# A nanobody against a DUF732 protein from Mycobacterium asiaticum

A tryptophan offers its broad indole ring from one of the helices of the target, a DUF732 domain-containing protein from Mycobacterium asiaticum. Other aromatic residues and several charged and polar ones share this largely helical site. The binder was a nanobody, numbered here sequentially along its chain. All structures and binding outcomes below were computed, and none was measured.

Target sequence: MTLQDHNYTKWLSESGVNYQGRVSTQWMIDQAHTTCSMLDQDPTPATYQATMARLVGGPGNFTQQEAKSTVYAAIQTYCHNHISLVFG

Starting nanobody: EVQLQASGGGLVQPGGSLRLSCAASGIDTSDYIMSWYRQAPGKQREVVATILSGGITTYQDSVEGRFTISRDMAKNTVYLQMNSLKPEDTAVYFCNAMDKRNLDLQYWGQGTQVTVSS

Backbone model:
């Protein structure tokens, strides 16, 4: 795990995203990179909403709040240049 | 009642330094994602720096290396140390607290004016 990955997992923990037992830490990191890749290709509000919806509908059974916190942490950690999409 | 009291703004020359303070009451900043935002005339409010209770920080690219966000847990206060100030940093700076478990719950402080001018 990189230093970025460590910071990401600490951010998730502090935000109350308790994914352990539902999905692996590596899966969470992989999804964070997918979030950033989606926004790199299409940095729009619609794509931002899709990044959260993908998590809600995915194997982790994330709530809407958990998905929002997860995507926020991913952007802050791995693709901060997209942060304005969070603040709308 | 939640209050975020921002202070420390002023007039400073380019290359100078200022330290902003955000004293919080009614919340424990350790339960919140604390941020400094700024808004220049005619522009949208933008996030400048953010700190989590565990000490993880993030910065807007234009201020990284020049600004430092920090927290004093005993004083329930968040700081923004602003070094190597540029005219482009001129803005009203706002303190924000966002519930780390529910990002829709936010509190805003009153702004403090920072003016960087020769």
């Amino acid at each position: 795990m990189t230093l970025q990955d460590h910071n990401y997992t600490k951010w998730l923990s502090e935000s109350g995203v308790n994914y352990q037992g539902r999905v692996s830490t590596q899966w969470m990191i992989d999804q964070a990179h997918t979030t950033c890749s989606m926004l790199d290709q299409d940095p729009t509000p619609a794509t931002y909403q899709a990044t959260m919806a993908r998590l809600v509908g995915g194997p982790g059974n994330f709530t809407q709040q958990e998905a929002k916190s997860t995507v926020y942490a991913a952007i802050q950690t791995y693709c901060h240049n997209h942060i304005s999409l969070v603040f709308g | 009642e939640v209050q975020l009291q921002a202070s420390g703004g002023g007039l400073v020359q380019p290359g100078g330094s200022l330290r902003l303070s955000c004293a919080a009451s009614g919340i424990d900043t350790s339960d919140y994602i604390m941020s400094w935002y700024r808004q220049a005339p005619g522009k949208q409010r933008e996030v400048v720096a953010t700190i989590l209770s565990g000490g993880i920080t993030t910065y807007q690219d234009s201020v990284e290396g020049r600004f430092t966000i920090s927290r004093d847990m005993a004083k329930n206060t968040v700081y923004l140390q602003m070094n190597s100030l540029k005219p482009e940093d001129t803005a009203v700076y706002f303190c924000n607290a966002m519930d780390k478990r529910n990002l829709d719950l936010q509190y805003w402080g009153q702004g403090t004016q920072v003016t960087v001018s020769s």

In the starting model, the nanobody's CDR2 loop lay against target N7, K10, W11, E14 and Q76, and CDR1 touched Y72. CDR3 reached E14, S15, K68 and Y72, while the framework covered I83 and F87. Each candidate was made from the best design so far, the incumbent, and compared with it.

## G54T+N102S

Binder G54, in CDR2, made a backbone hydrogen bond to target E14, and N102, in CDR3, grazed target Q65. What G54T+N102S did, in the prediction, was reduce binding sharply. No reliable bound arrangement emerged. Branched threonine may have strained a turn that glycine made easily, but the two changes could not be judged separately.

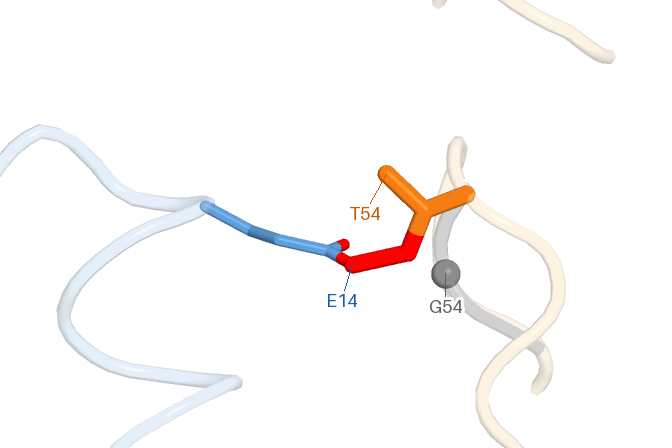
G54T beside target E14, with the old side chain gray, the new one orange and target residues blue. These views use one predicted model apiece and draw its polar contacts as dashes; some don't hold up in repeat predictions, and the text doesn't count them.

## L52Y+T58M

In CDR2, L52 rested against target W11 and E14, while T58 touched and hydrogen-bonded to target Q76. According to the prediction, this candidate bound far worse than the incumbent, and its position on the target was uncertain. Tyrosine added bulk beside W11 and methionine removed the hydroxyl available to Q76, so either could have been responsible.

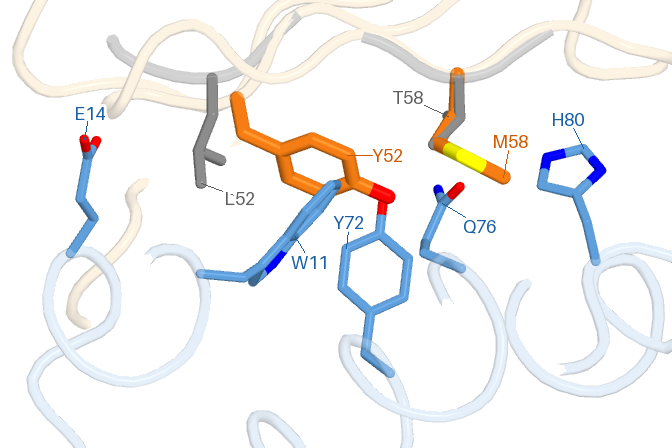
L52Y+T58M laid onto the earlier design's pose, with target W11, E14, Y72, Q76 and H80.

## L52I

This candidate changed only binder L52, the leucine against target W11 and E14. The L52I variant was predicted to be a stronger binder and became the incumbent. Isoleucine kept both partners, although the backbone hydrogen bond from binder G54 to E14 disappeared. The two side chains are equally large and similarly hydrophobic, but isoleucine branches nearer the backbone. That shape may have fitted the indole better, though the contacts alone did not explain the gain.

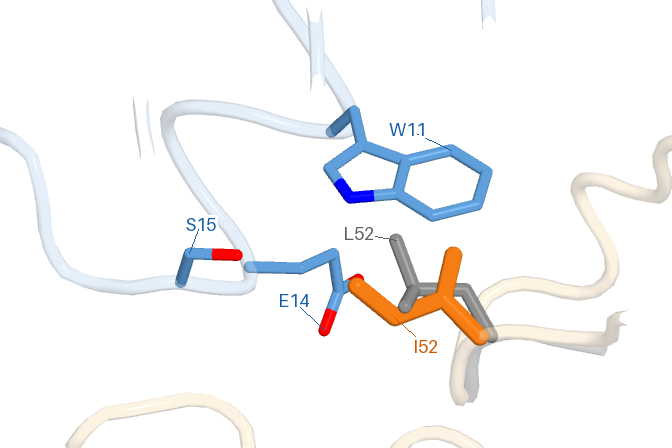
L52I with target W11, E14 and S15.

## S53V

Binder S53, in CDR2, lay against target E14 and hydrogen-bonded to it. The computed effect of S53V was a large loss of binding. Valine still touched E14 but had no hydroxyl to offer. Placing a larger, nonpolar group against a carboxylate was probably unfavorable, since charged groups prefer water or polar partners.

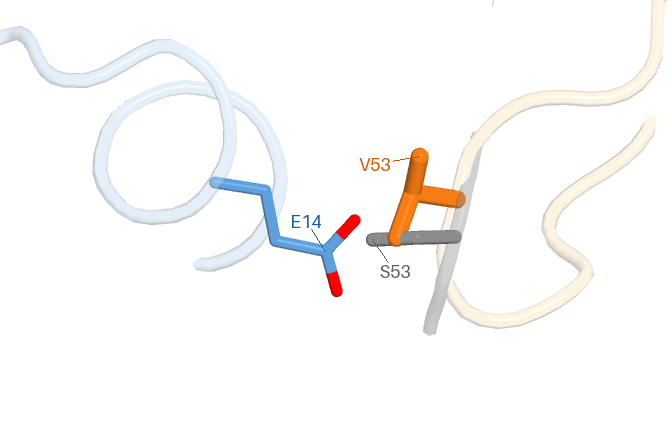
S53V beside target E14.

## I33M

Binder I33, in CDR1, sat against the ring of target Y72. According to the prediction, I33M bound far worse than the incumbent, with no dependable placement on the target. Methionine is also hydrophobic, so shape was the likelier problem: its long, flexible chain may have been a poor substitute for a compact, branched one.

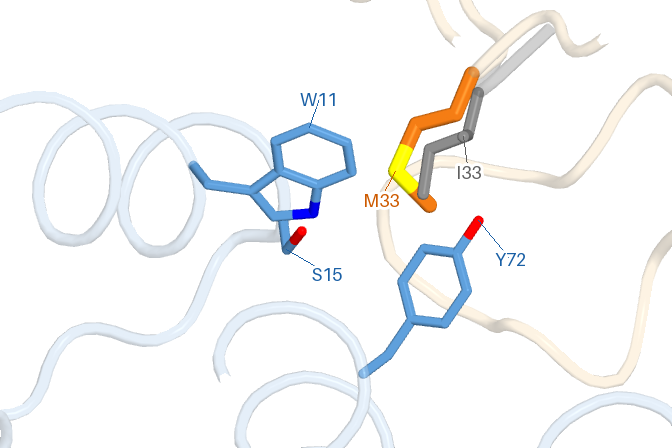
I33M with target W11, S15 and Y72.

## S53H

Here histidine replaced binder S53, the serine that touched and hydrogen-bonded to target E14. The S53H variant was a weaker binder than the incumbent in the model. Histidine stayed in contact with E14 without forming the hydrogen bond, and binder K100 lost its backbone hydrogen bond to target S15. The ring may have been too bulky for the space, although its polarity could explain why it cost less than valine.

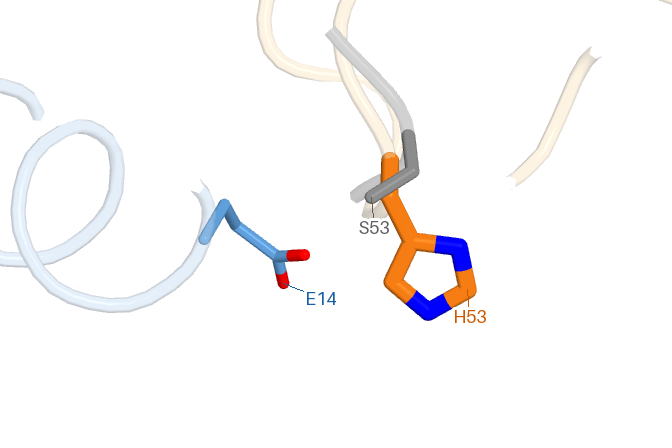
S53H beside target E14.

## S35R+I56N

Binder S35, in CDR1, only brushed target Y72, whereas I56, in CDR2, lay across target N7, K10 and W11. Together the changes greatly reduced predicted binding, and the complex could not be modelled with confidence. Arginine may have crowded the space near Y72, or asparagine may have been too polar to cover the indole and the lysine's hydrocarbon stem.

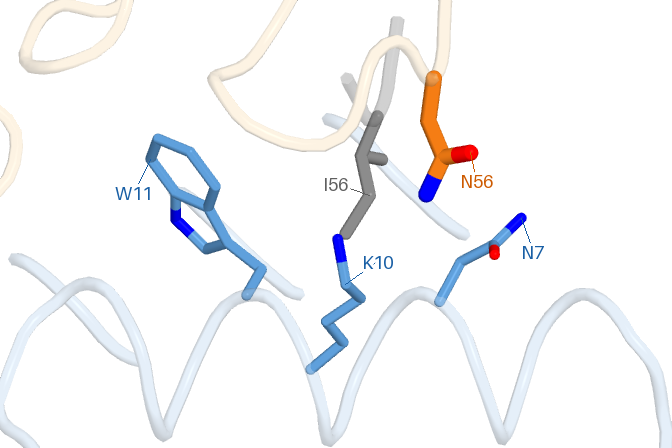
I56N with target N7, K10 and W11.

## Y59W

Binder Y59, in CDR2, made a backbone hydrogen bond to H80 in a target loop. The prediction had Y59W binding far worse than the incumbent. Tryptophan kept only a glancing contact with H80, and the bond was gone. A backbone bond depends on where the main chain lies, so the larger ring probably acted indirectly, by shifting this stretch of the nanobody.

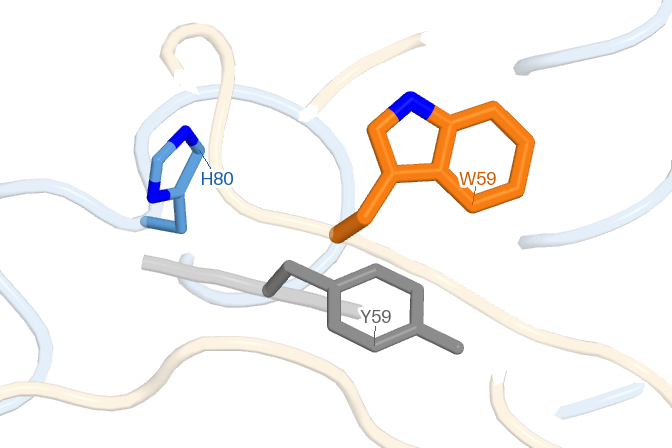
Y59W beside target H80.

## T50V

Binder T50, in CDR2, pressed against target W11. The T50V variant was predicted to be a much weaker binder than the incumbent. Valine lost the W11 contact and only skimmed target Y72 and Q76. Elsewhere, binder D61 gained a hydrogen bond to target H80, while K100 lost its backbone bond to S15. Valine has nearly the shape of threonine, which suggested that the hydroxyl had helped to hold the interface in position.

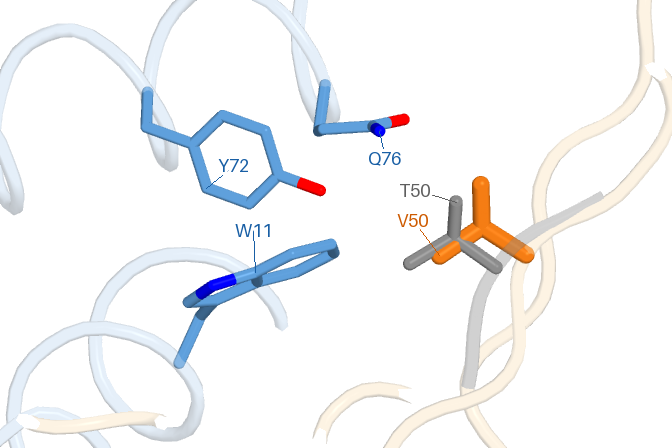
T50V with target W11, Y72 and Q76.

## I52M+L103W

Binder I52 contacted target W11 and E14, and L103, in CDR3, lay against target K68 and Y72. What this pair did was cut modelled binding severely, leaving no trustworthy pose. A longer chain at 52 or a much larger ring at 103 could have disrupted the fit, and neither was tested alone.

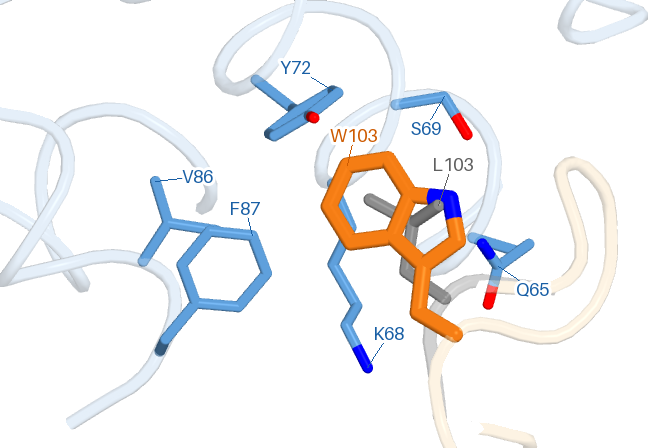
L103W with target Q65, K68, S69, Y72, V86 and F87.

## I52L+G54D

Binder I52 sat against target W11 and E14, while G54 now made only slight contact with E14. According to the prediction, I52L+G54D bound far worse than the incumbent, and no clear binding mode was found. Because I52L restored the original leucine, this candidate was simply the starting nanobody with G54D. That pointed to aspartate as the reason the pose was lost, plausibly through repulsion from E14.

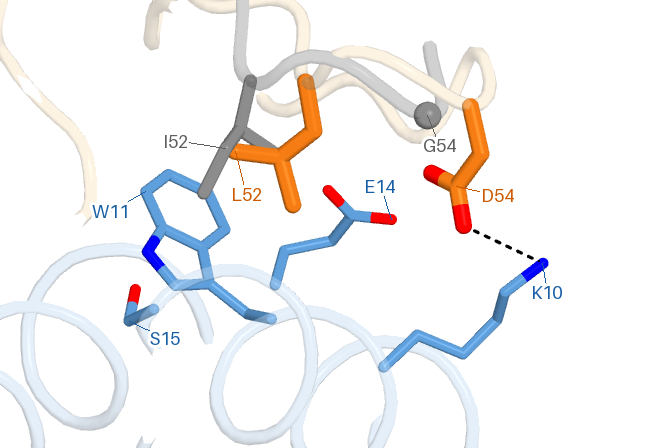
I52L+G54D with target K10, W11, E14 and S15.

## I33V+K100Y

Binder I33 touched target Y72. K100, in CDR3, lay along target E14, formed a salt bridge with it and made a backbone hydrogen bond to S15. This variant was computed to be a far weaker binder than the incumbent, and it could not be placed reliably. Tyrosine removed the positive charge that paired with E14, but the shorter valine may also have left a gap at Y72.

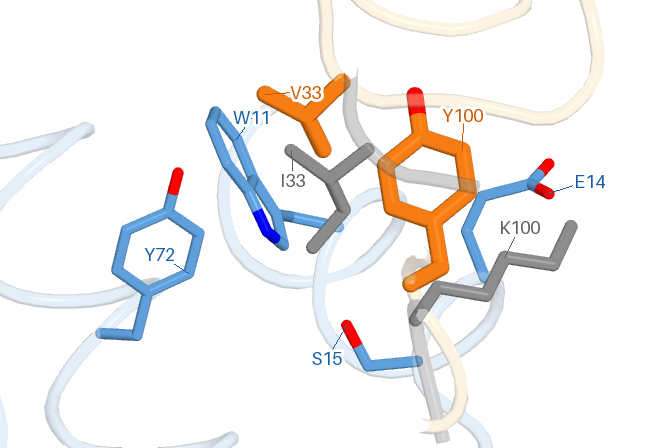
I33V+K100Y with target W11, E14, S15 and Y72.

## I52R+Q106E

Binder I52 leaned on target W11 and E14, whereas Q106, in CDR3, had no lasting contact with the target. The two changes lowered predicted binding steeply, and the bound orientation was left unresolved. Arginine can in principle pair with glutamate or stack on tryptophan, but it may have been too long for this position. A cost from the new negative charge at 106 could not be excluded.

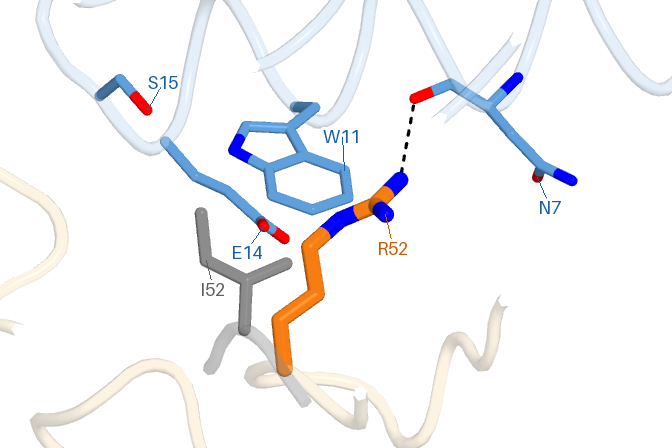
I52R with target N7, W11, E14 and S15.

## L103Y+D104G

In CDR3, L103 rested on target K68 and Y72, and D104 formed a salt bridge with K68. In the prediction, L103Y+D104G bound far worse than the incumbent and gave no convincing complex. Glycine removed the lysine's charge partner and may have loosened the loop, while tyrosine demanded more room than leucine. Either or both could have mattered.

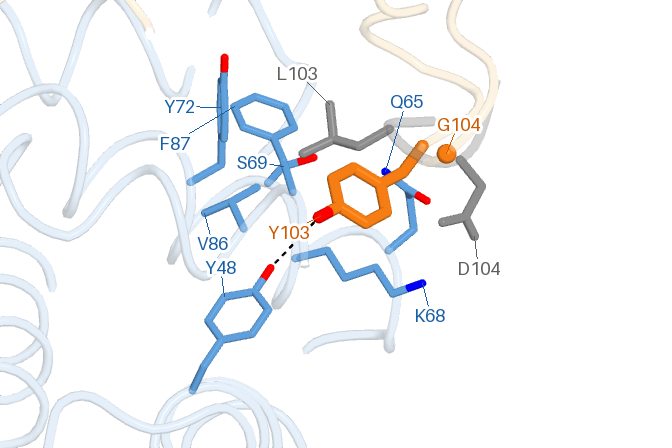
L103Y+D104G with target Y48, Q65, K68, S69, Y72, V86 and F87.

## G54L+Q106R

Binder G54 lightly touched target E14, and Q106 had no persistent partner on the target. The G54L+Q106R variant was predicted to be a much stronger binder, and both changes were carried into the new incumbent. R106 lay against target F87, L54 made no consistent target contact, and binder S53 lost its hydrogen bond to E14.

Arginine's long chain and flat, charged tip suit an aromatic ring, so the F87 contact was a plausible source of the gain. Leucine could also have helped by reshaping CDR2, and neither change was isolated. The result did show that position 54 need not be glycine and that the S53 hydrogen bond was dispensable in this setting.

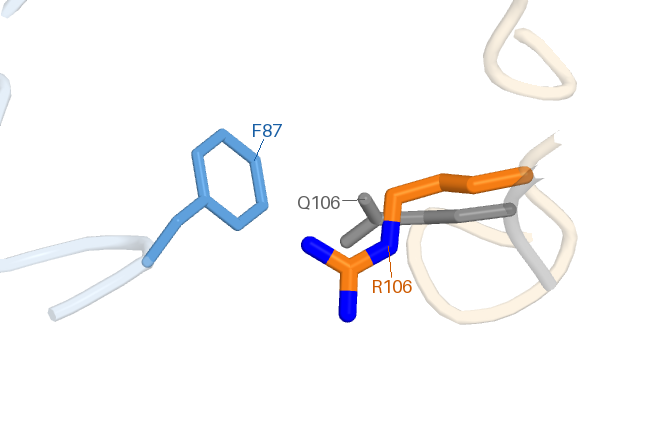
Q106R beside target F87.

## S53D

In the new incumbent, binder S53 still touched target E14. What S53D did, according to the model, was reduce binding greatly. Aspartate kept the contact but brought its negative charge close to that of E14, making repulsion the likely cause. Taken with valine and histidine, it suggested that this position favored a small, polar, uncharged side chain.

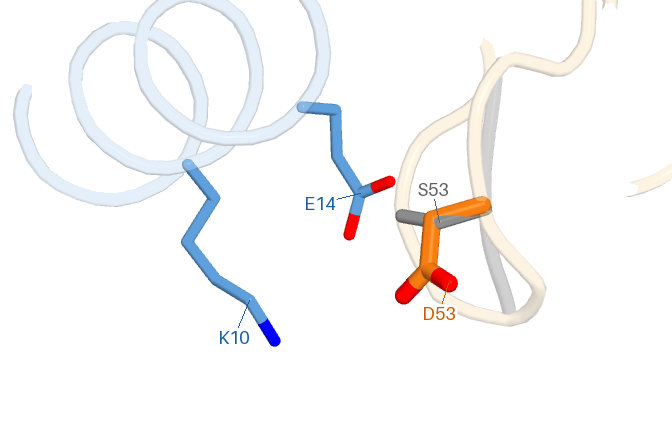
S53D with target K10 and E14.

## The resulting design

The best design carried L52I+G54L+Q106R. It had a confidently modelled interface and was predicted to bind far better than the starting nanobody.

Final nanobody: EVQLQASGGGLVQPGGSLRLSCAASGIDTSDYIMSWYRQAPGKQREVVATIISLGITTYQDSVEGRFTISRDMAKNTVYLQMNSLKPEDTAVYFCNAMDKRNLDLRYWGQGTQVTVSS

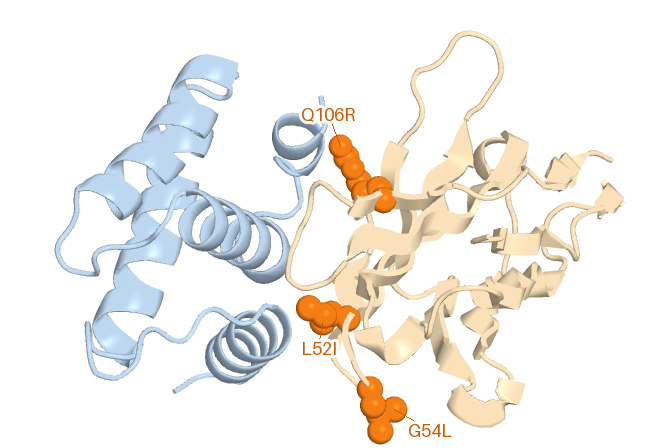
The whole final complex, with the target pale blue, the binder pale orange and the side chains that differ from the start as orange spheres.

## What the predictions favor on this target

The predictions favored closely fitted aliphatic side chains over the target's aromatic residues. Binder I52 and I56 covered W11, and I33, M98 and L103 met Y72. M98 and R106 reached F87, with framework V47 on nearby I83. Shape appeared to matter, since isoleucine outperformed leucine at 52 and methionine at 33. Larger residues at 52 and 103 fared poorly, although only in paired changes.

Around these contacts, the best model matched charges and polar groups, pairing binder K100 with target E14, D104 with K68, and T58 with Q76. Backbone hydrogen bonds linked K100 to S15 and R101 to Q65. Single changes supported keeping serine at 53, threonine at 50 and tyrosine at 59, while leucine at 54 and arginine at 106 were supported as a pair.

The predictions argued against acidic residues at 53 or 54 near E14, against replacing the hydroxyl-bearing residues at 50 and 53 with valine, and against adding bulk at 53 or 59.